The binder covers a patch of a bacterial ABM domain-containing protein where a helical stretch lies beside a loop and a strand. Charged side chains are scattered across this surface, with nonpolar ones between them.

The target's sequence is: MSIWVILKSQVKSEKYDDLMGFLEKNLPRVRSFPGCFGVSVQRSSDDRTMLFQERWLSRSHHESYLESISQNGVMEALAGFLEKPPEILYLEDVDI

The binder, a nanobody, starts as: EVQLVESGGGLVQAGGSLRLSCVASGITISRNQLAWYRQPPGNERDWVATILFGMAWYADSVKGRFTVSRDNAKNTLYLQMNSLEPEDTATYYCWDNEFNIWGQGTLVTVSS

In silico complex, binder last:
């Protein structure tokens, strides 16, 4: 059963536009990674909270993606835009 | 049944060191995002350090002085705090992102 992966990030003051440029270059990489079904991005009205709503085949597929970007410098680059690491939730659909 | 228990806090003089431990029970923490936060007296909790997939992330105020690590065999998160300053005085909490649970905290007091 595929899952939701929700990332909640706090964007550093004055880094929003730079993060947008970074995401434009890097979101295609996420969207094409094995097991990723899609990524949508939302922001709070003050541009300080950014939410990533992602659909993955499994938690293990998402963890493989995280390991890949931890080794190629992408995660370190992302960290430069954020106050702290994203909060990450792994969620299943509720049948109601 | 799922618990995080911090220990290792105490009174230490400025320039000293402490190592905090956070022992997890009822869960295996080997793959979880784990963090240390601190709450100075009368203030909000501030983020200190995080382990996410073998990468360690640090708040600017502790970078170079604190080291976060995880021992999967002991199901334990550590915070090594060196070169302590009076502004490091706080109750230190560990947090597990997976279950959104906090420990009870351990008090660190750094005297000048």
């Amino acid at each position: 059963m595929s899952i939701w992966v929700i990332l909640k990030s706090q964007v550093k003051s004055e880094k929003y536009d730079d993060l947008m440029g970074f995401l434009e270059k890097n979101l295609p990489r996420v969207r094409s990674f094995p097991g990723c079904f899609g990524v949508s991005v939302q922001r709070s009205s003050d541009d300080r909270t950014m939410l990533f709503q992602e659909r993955w085949l499994s938690r293990s597929h998402h963890e493989s993606y995280l390991e890949s970007i931890s080794q190629n410098g992408v995660m370190e680059a992302l960290a430069g835009f954020l106050e702290k690491p994203p909060e990450i939730l792994y969620l299943e659909d509720v049948d109601i | 049944e799922v618990q995080l228990v911090e220990s290792g806090g105490g009174l230490v003089q400025a320039g000293g060191s402490l190592r905090l431990s956070c022992v997890a029970s009822g869960i295996t923490i080997s793959r979880n995002q784990l963090a240390w936060y601190r709450q100075p007296p009368g203030n909000e909790r501030d983020w200190v350090a995080t382990i996410l997939f073998g990468m360690a992330w640090y708040a600017d105020s502790v970078k170079g002085r604190f080291t976060v690590s995880r021992d999967n065999a002991k199901n334990t998160l550590y915070l090594q705090m060196n070169s302590l300053e009076p502004e490091d005085t706080a109750t230190y909490y560990c947090w597990d992102n997976e279950f959104n649970i906090w420990g009870q905290g351990t008090l660190v007091t750094v005297s000048s």

Numbering runs sequentially along each chain, without an antibody scheme. Target residues discussed here lie between 59 and 90; all others, including every mutated one, are the binder's. At the outset, binder R31 and E98 form salt bridges with target E63 and R59. CDR2 lies against the helical stretch and the loop, while Q33 and N97 hydrogen-bond to the target's backbone.

All structures and outcomes here are computed, and none is measured in an assay. Each variant is compared with the parent, the best design up to that point.

R31L+F53Y replaces the CDR1 arginine paired with target E63 and the CDR2 phenylalanine resting on E63 and L66. With both in place, the binder is predicted to bind as before, and the parent stays. L31 makes no lasting contact, while Y53 keeps the ring's packing and adds hydrogen bonds to E63 and, through backbone, S70. Framework Y37 loses its bond to target K84. Gains and losses may cancel.

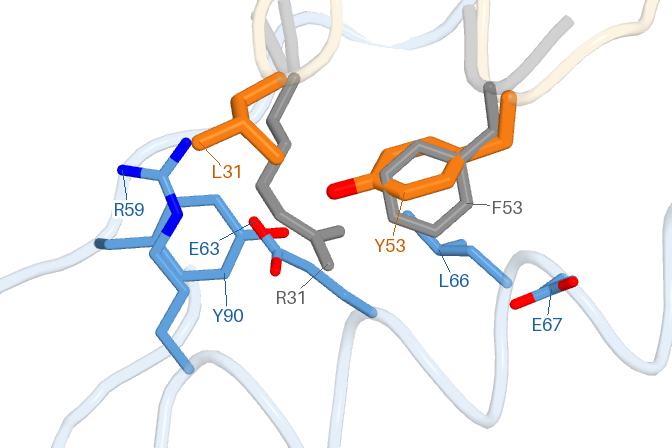
R31L+F53Y near target R59, E63 and L66, with old side chains gray, new ones orange and target residues blue. In every panel, a dashed line is a polar contact in that particular model; a bond that most other predictions lack is treated as absent in the text.

F53Y+W95R pairs the same ring change with a mutation in CDR3, where W95 only grazes target E87. The binder is predicted to grip better, and this becomes the parent. Y53 hydrogen-bonds to E63 and R95 forms a salt bridge with E87; R31 gains a backbone hydrogen bond to R59, though Y37 again releases K84. Both new side chains offer donors to a carboxylate, a plausible source of their joint gain.

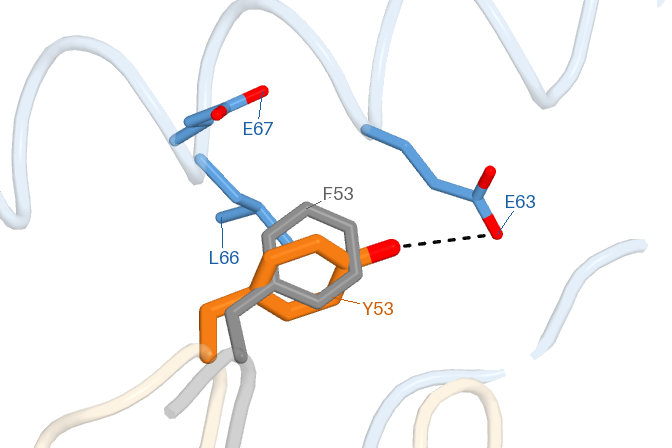
F53Y beside target E63, L66 and E67.

R31L+E98M removes two partners of target R59: R31, which bonds to it through backbone despite their like charges, and E98, its salt-bridge partner. This binder is expected to fall far short of the parent, and it has no reliable modelled placement. Since R31L was tolerated in another pairing, suspicion falls on losing the E98 charge, though that mutation is not isolated.

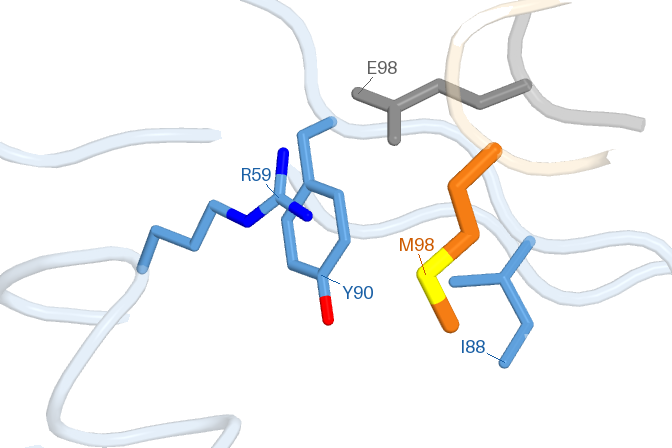
E98M with target R59, I88 and Y90.

A56T enlarges a CDR2 alanine that has no regular contact with the target. The variant is predicted to bind far worse, and no dependable complex emerges. Contacts do not explain this; a β-branched side chain may disturb the shape of CDR2.

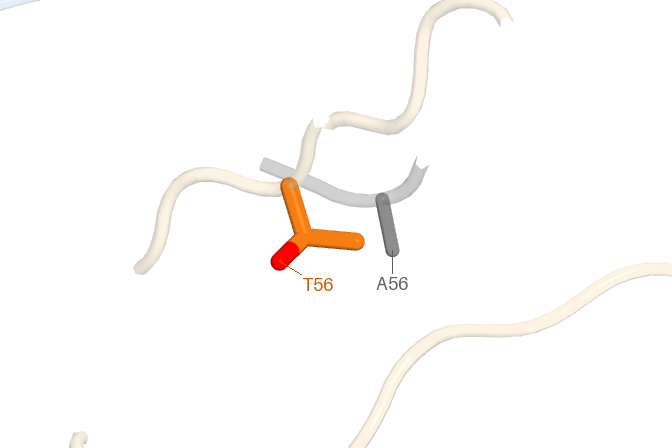
A56T, with no target residue close enough to be drawn.

R95Y replaces the arginine bridged to target E87. The computed verdict is a loss in affinity. Y95 finds no stable partner, and R31 loses its backbone bond to R59. As the only mutation here, it suggests that a positive charge suits E87 better than an aromatic ring does.

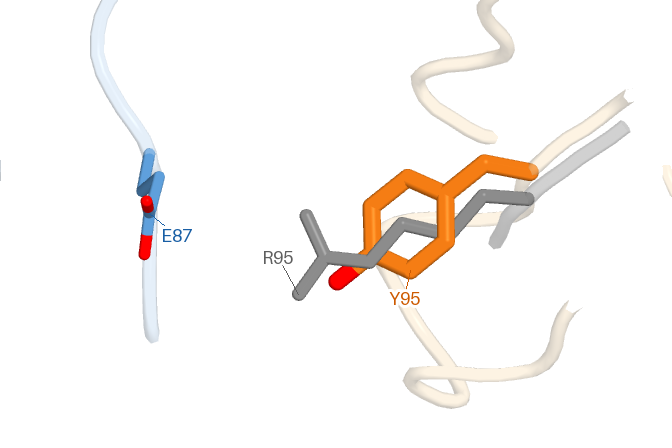
R95Y next to target E87.

L52F enlarges the CDR2 leucine lying against target I88. Once it is made, the binder is predicted to bind more loosely. F52 reaches M75 as well as I88, and Y53 gains S70 and M75, but framework W47 leaves K84 and P85 and the R31 backbone bond disappears. The ring probably wins its local contacts at the expense of the wider fit.

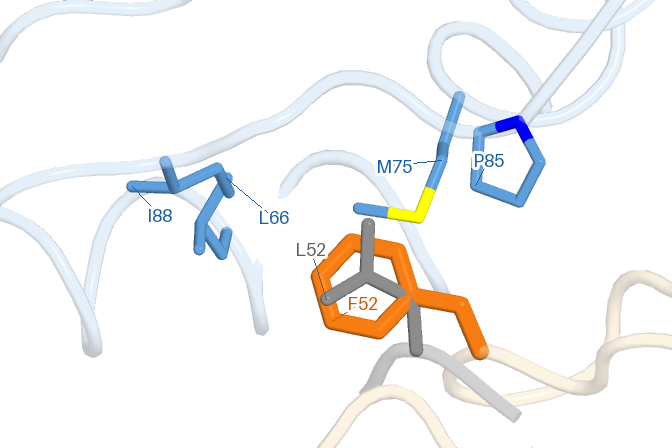
L52F among target L66, M75, P85 and I88.

Q33K alters the CDR1 glutamine that, in this parent, leans on target I88 and hydrogen-bonds to its backbone. The modelled grip is far worse, with no trustworthy arrangement of the two chains. An amide can both donate and accept hydrogen bonds along a strand, whereas lysine only donates and brings a charge that may be costly to bury.

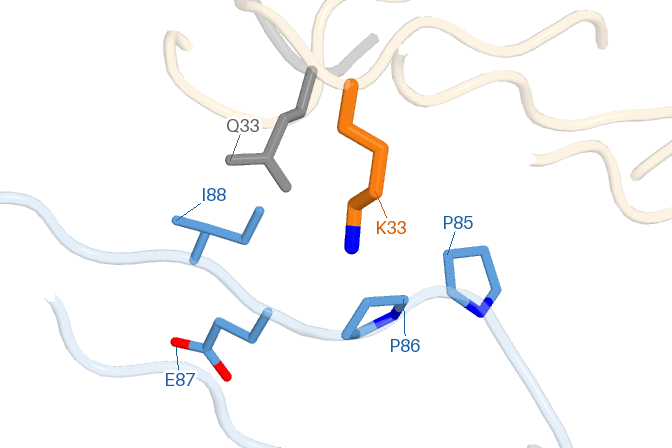
Q33K alongside target P85, P86, E87 and I88.

R31Y+Y53V changes the arginine beside target R59 and the tyrosine that covers L66 and bonds to E63. The binder carrying both is predicted to underperform the parent. It shifts on the target: Y31 lies against E63 and E67, V53 against L66, S70 and M75, and binder N32 bonds to R59. Meanwhile W47 leaves K84 and P85, and W57 leaves M75. The new contacts apparently fail to repay those losses.

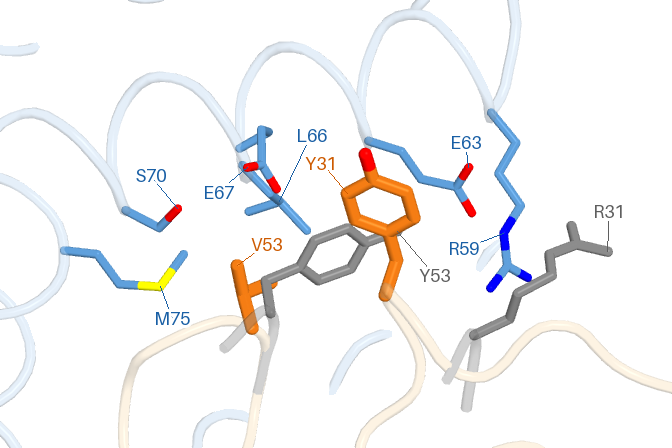
R31Y+Y53V with target R59, E63, L66, E67, S70 and M75.

Q33V+Y53P replaces the glutamine bonded to the backbone of target I88 and the tyrosine bonded to E63. The variant is expected to bind far worse, and its position on the target is unresolved. Neither new side chain can hydrogen-bond, and proline also constrains the CDR2 backbone, so either mutation could be responsible.

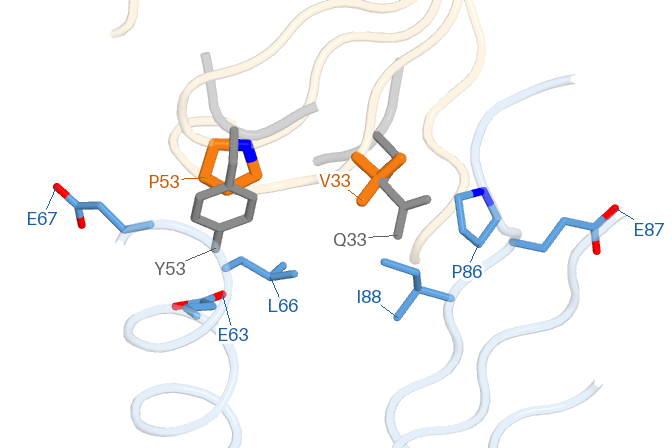
Q33V+Y53P near target E63, L66, P86 and I88.

W57D replaces a CDR2 tryptophan spread across target M75, A79, L82, K84, P85 and P86. The prediction is a large loss in affinity, with no credible docking. A small carboxylate likely covers this mostly nonpolar patch poorly and gains little for shedding its water.

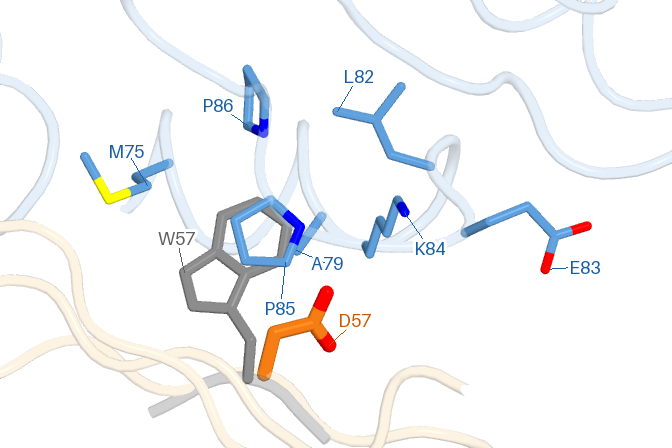
W57D, laid onto the parent's pose, with target M75, A79, L82, K84 and P85.

R31S+L52F shortens the arginine next to target R59 and enlarges the leucine on I88. With these changes, computed binding is looser. The binder shifts, S31 hydrogen-bonds to E63, and Y53 gives up its own bond there while settling against E67, S70 and M75. F52 stays on I88, but W47 leaves K84 and P85, as it does with L52F alone, which points to the ring as part of the problem.

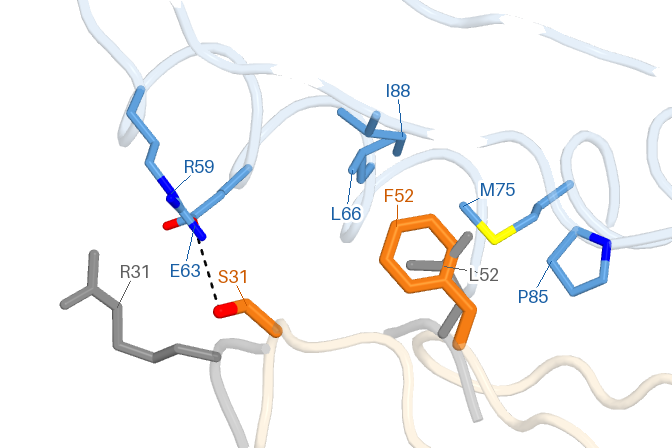
R31S+L52F among target R59, E63, M75 and I88.

W57F puts a smaller ring in place of the tryptophan that spans the target from M75 to P86. The binder is predicted to grip far better, and this becomes the parent. F57 touches only A79 and P85, yet Y37 regains its hydrogen bond to K84, and binder M55 trades E76 for S70. The compact ring may let neighboring residues seat properly, which would make fit more important than breadth of contact.

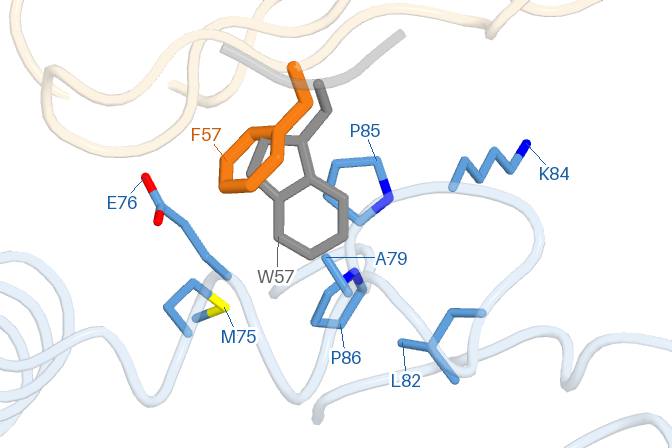
W57F against target M75, A79, K84 and P85.

R31K+T50M changes the arginine that now both lies against target R59 and bridges to E63, and the CDR2 threonine touching P85. This binder is predicted to trail the parent. K31 retains only the backbone bond to R59. M50 still touches P85, but L52 loses I88 and Q33 moves its backbone bond from P86 to I88. Lysine may be a poor stand-in for arginine, or methionine may crowd the site.

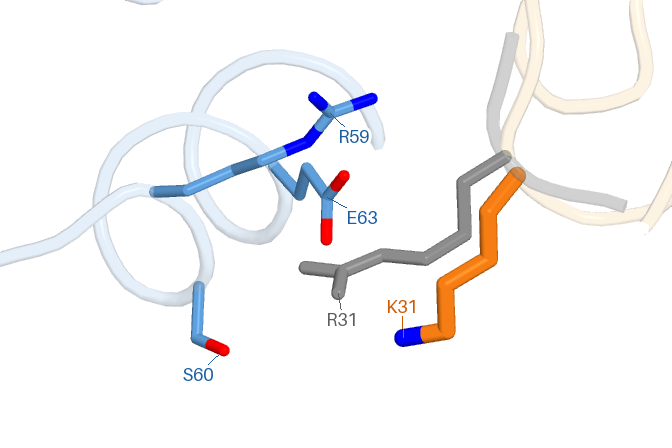
R31K beside target R59, S60 and E63.

F57I+R95D replaces the ring on target A79 and P85 and the arginine that bridges to E87 near K84. The variant binds far worse in the prediction. I57 keeps the ring's partners and adds M75, while D95 has no persistent contact. Losing the salt bridge and placing an acid near E87 is a likely cause, although the isoleucine may contribute.

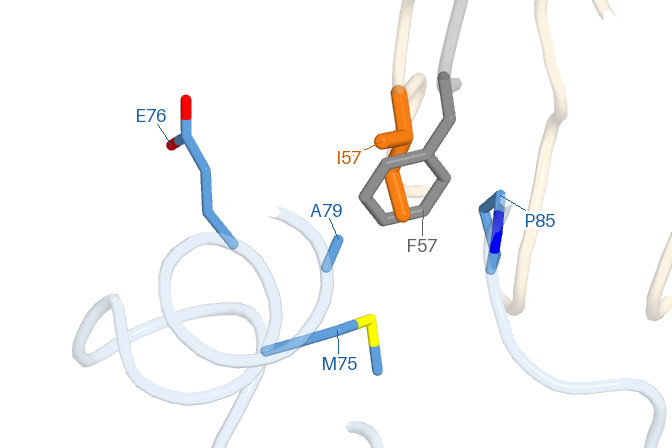
F57I with target M75, E76, A79 and P85.

T50F+Y53K alters the threonine on target P85 and the tyrosine lying across E63, L66 and E67. The computed result is a large drop in affinity. K53 forms a salt bridge with E63 but abandons L66 and E67. F50 stays on P85, while Y37 loses K84 and L52 loses I88. The ion pair seems unable to offset the missing ring, the added bulk at 50, or both.

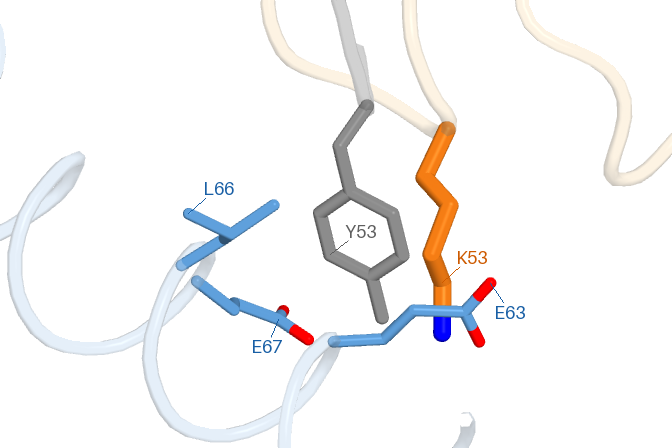
Y53K facing target E63, L66 and E67.

F57L alone replaces the phenylalanine in contact with target A79 and P85. The binder is then expected to bind more loosely. L57 keeps P85 but loses A79, and Q33 switches from P86 to I88. Nonpolar character is apparently not enough: of the side chains tried here, phenylalanine seems best matched in size and shape.

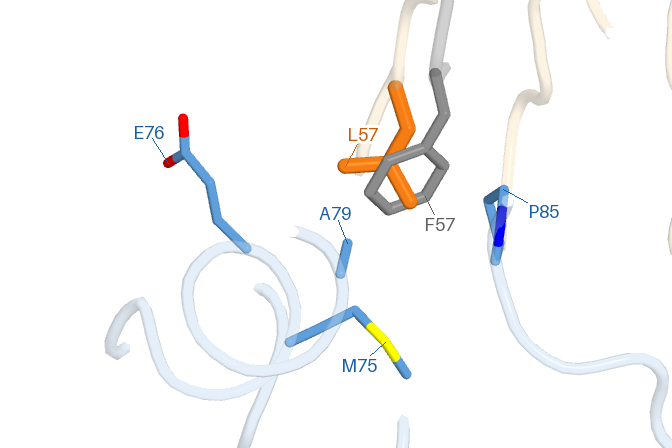
F57L near target M75, A79 and P85.

T28N+G54T changes a CDR1 threonine and a CDR2 glycine, neither in sustained contact with the target. With this pair, the modelled grip is better, and the variant becomes the parent. N28 remains out of contact and T54 just brushes E67 and S70, but L52 gains L66 and Y53 hydrogen-bonds to E67. T54 may settle CDR2 against the helix, though its effect cannot be separated from that of N28.

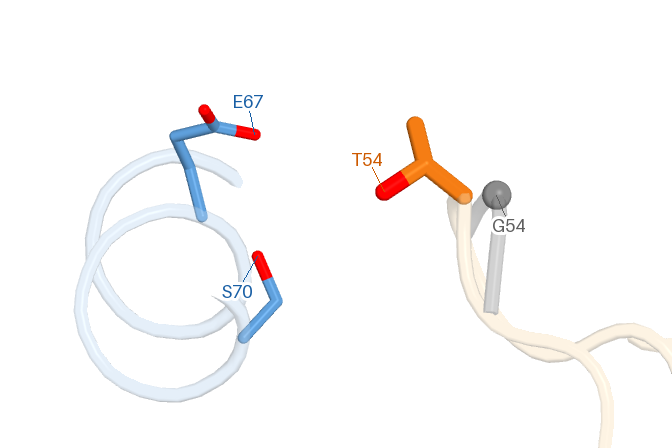
G54T beside target E67 and S70.

T50R+M55Y enlarges the threonine on target P85 and the methionine on S70 and M75. The binder carrying them is predicted to perform far below the parent. R50 bonds to the backbone of P85 and P86 and bridges to E87, and Y55 keeps the methionine's partners. However, Y37 loses K84, R31 no longer lies against R59, and Q33 moves to I88. The larger side chains perhaps displace a better arrangement.

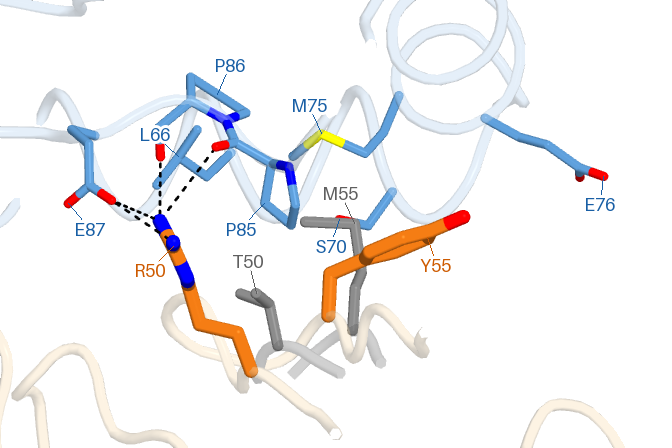
T50R+M55Y with target S70, M75, P85, P86 and E87.

Q33N+N97D shortens the glutamine bonded to the backbone of target P86 and puts a charge on the CDR3 asparagine that skims E87. The variant is predicted to bind worse. N33 loses the bond and only glances off I88, while D97 sits near the like-charged E87. Shorter reach and repulsion are both plausible causes.

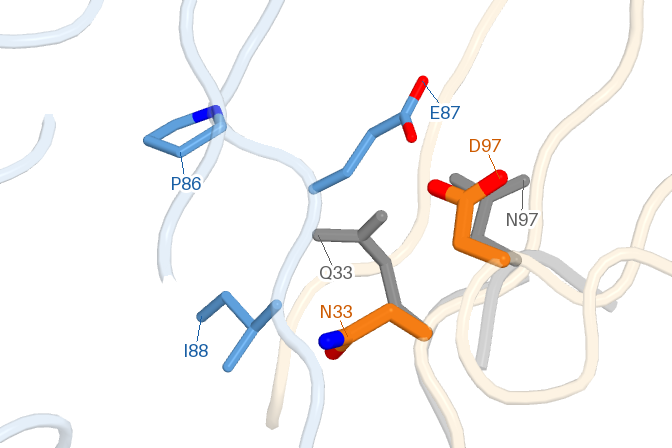
Q33N+N97D along target P86, E87 and I88.

The best design overall carries T28N+F53Y+G54T+W57F+W95R. It is predicted to bind far better than the starting nanobody, through a confidently modelled interface.

Its sequence is: EVQLVESGGGLVQAGGSLRLSCVASGINISRNQLAWYRQPPGNERDWVATILYTMAFYADSVKGRFTVSRDNAKNTLYLQMNSLEPEDTATYYCRDNEFNIWGQGTLVTVSS

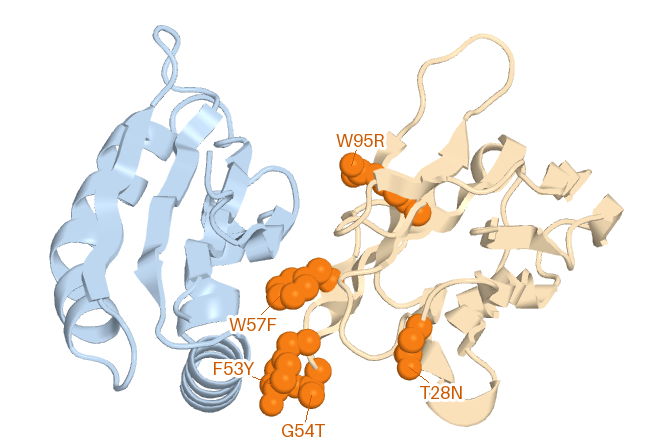
The final complex, with the target pale blue, the binder pale orange and side chains that differ from the start as orange spheres.

On this target, the predictions favor a closely fitted nonpolar center flanked by complementary charges. The best-supported choices are phenylalanine at binder position 57, over target M75, A79 and P85; leucine at 52, against L66 and I88; arginine at 95, paired with E87; and glutamine at 33, reaching the target's backbone.

Evidence from paired mutations also favors tyrosine at 53 along the E63–E67 helix, glutamate at 98 opposite R59, a small threonine at 50, and N28 together with T54. R31 bridges to E63 and M55 covers S70 and M75, though neither is tested alone. Framework Y37 and W47 complete the contact with the K84–P85 loop.

The predictions disfavor extra bulk at 52 and 56, and probably at 50, along with a charge at 33 or 57 and acids near target E87. New contacts tend not to help when they pull the framework away from that loop.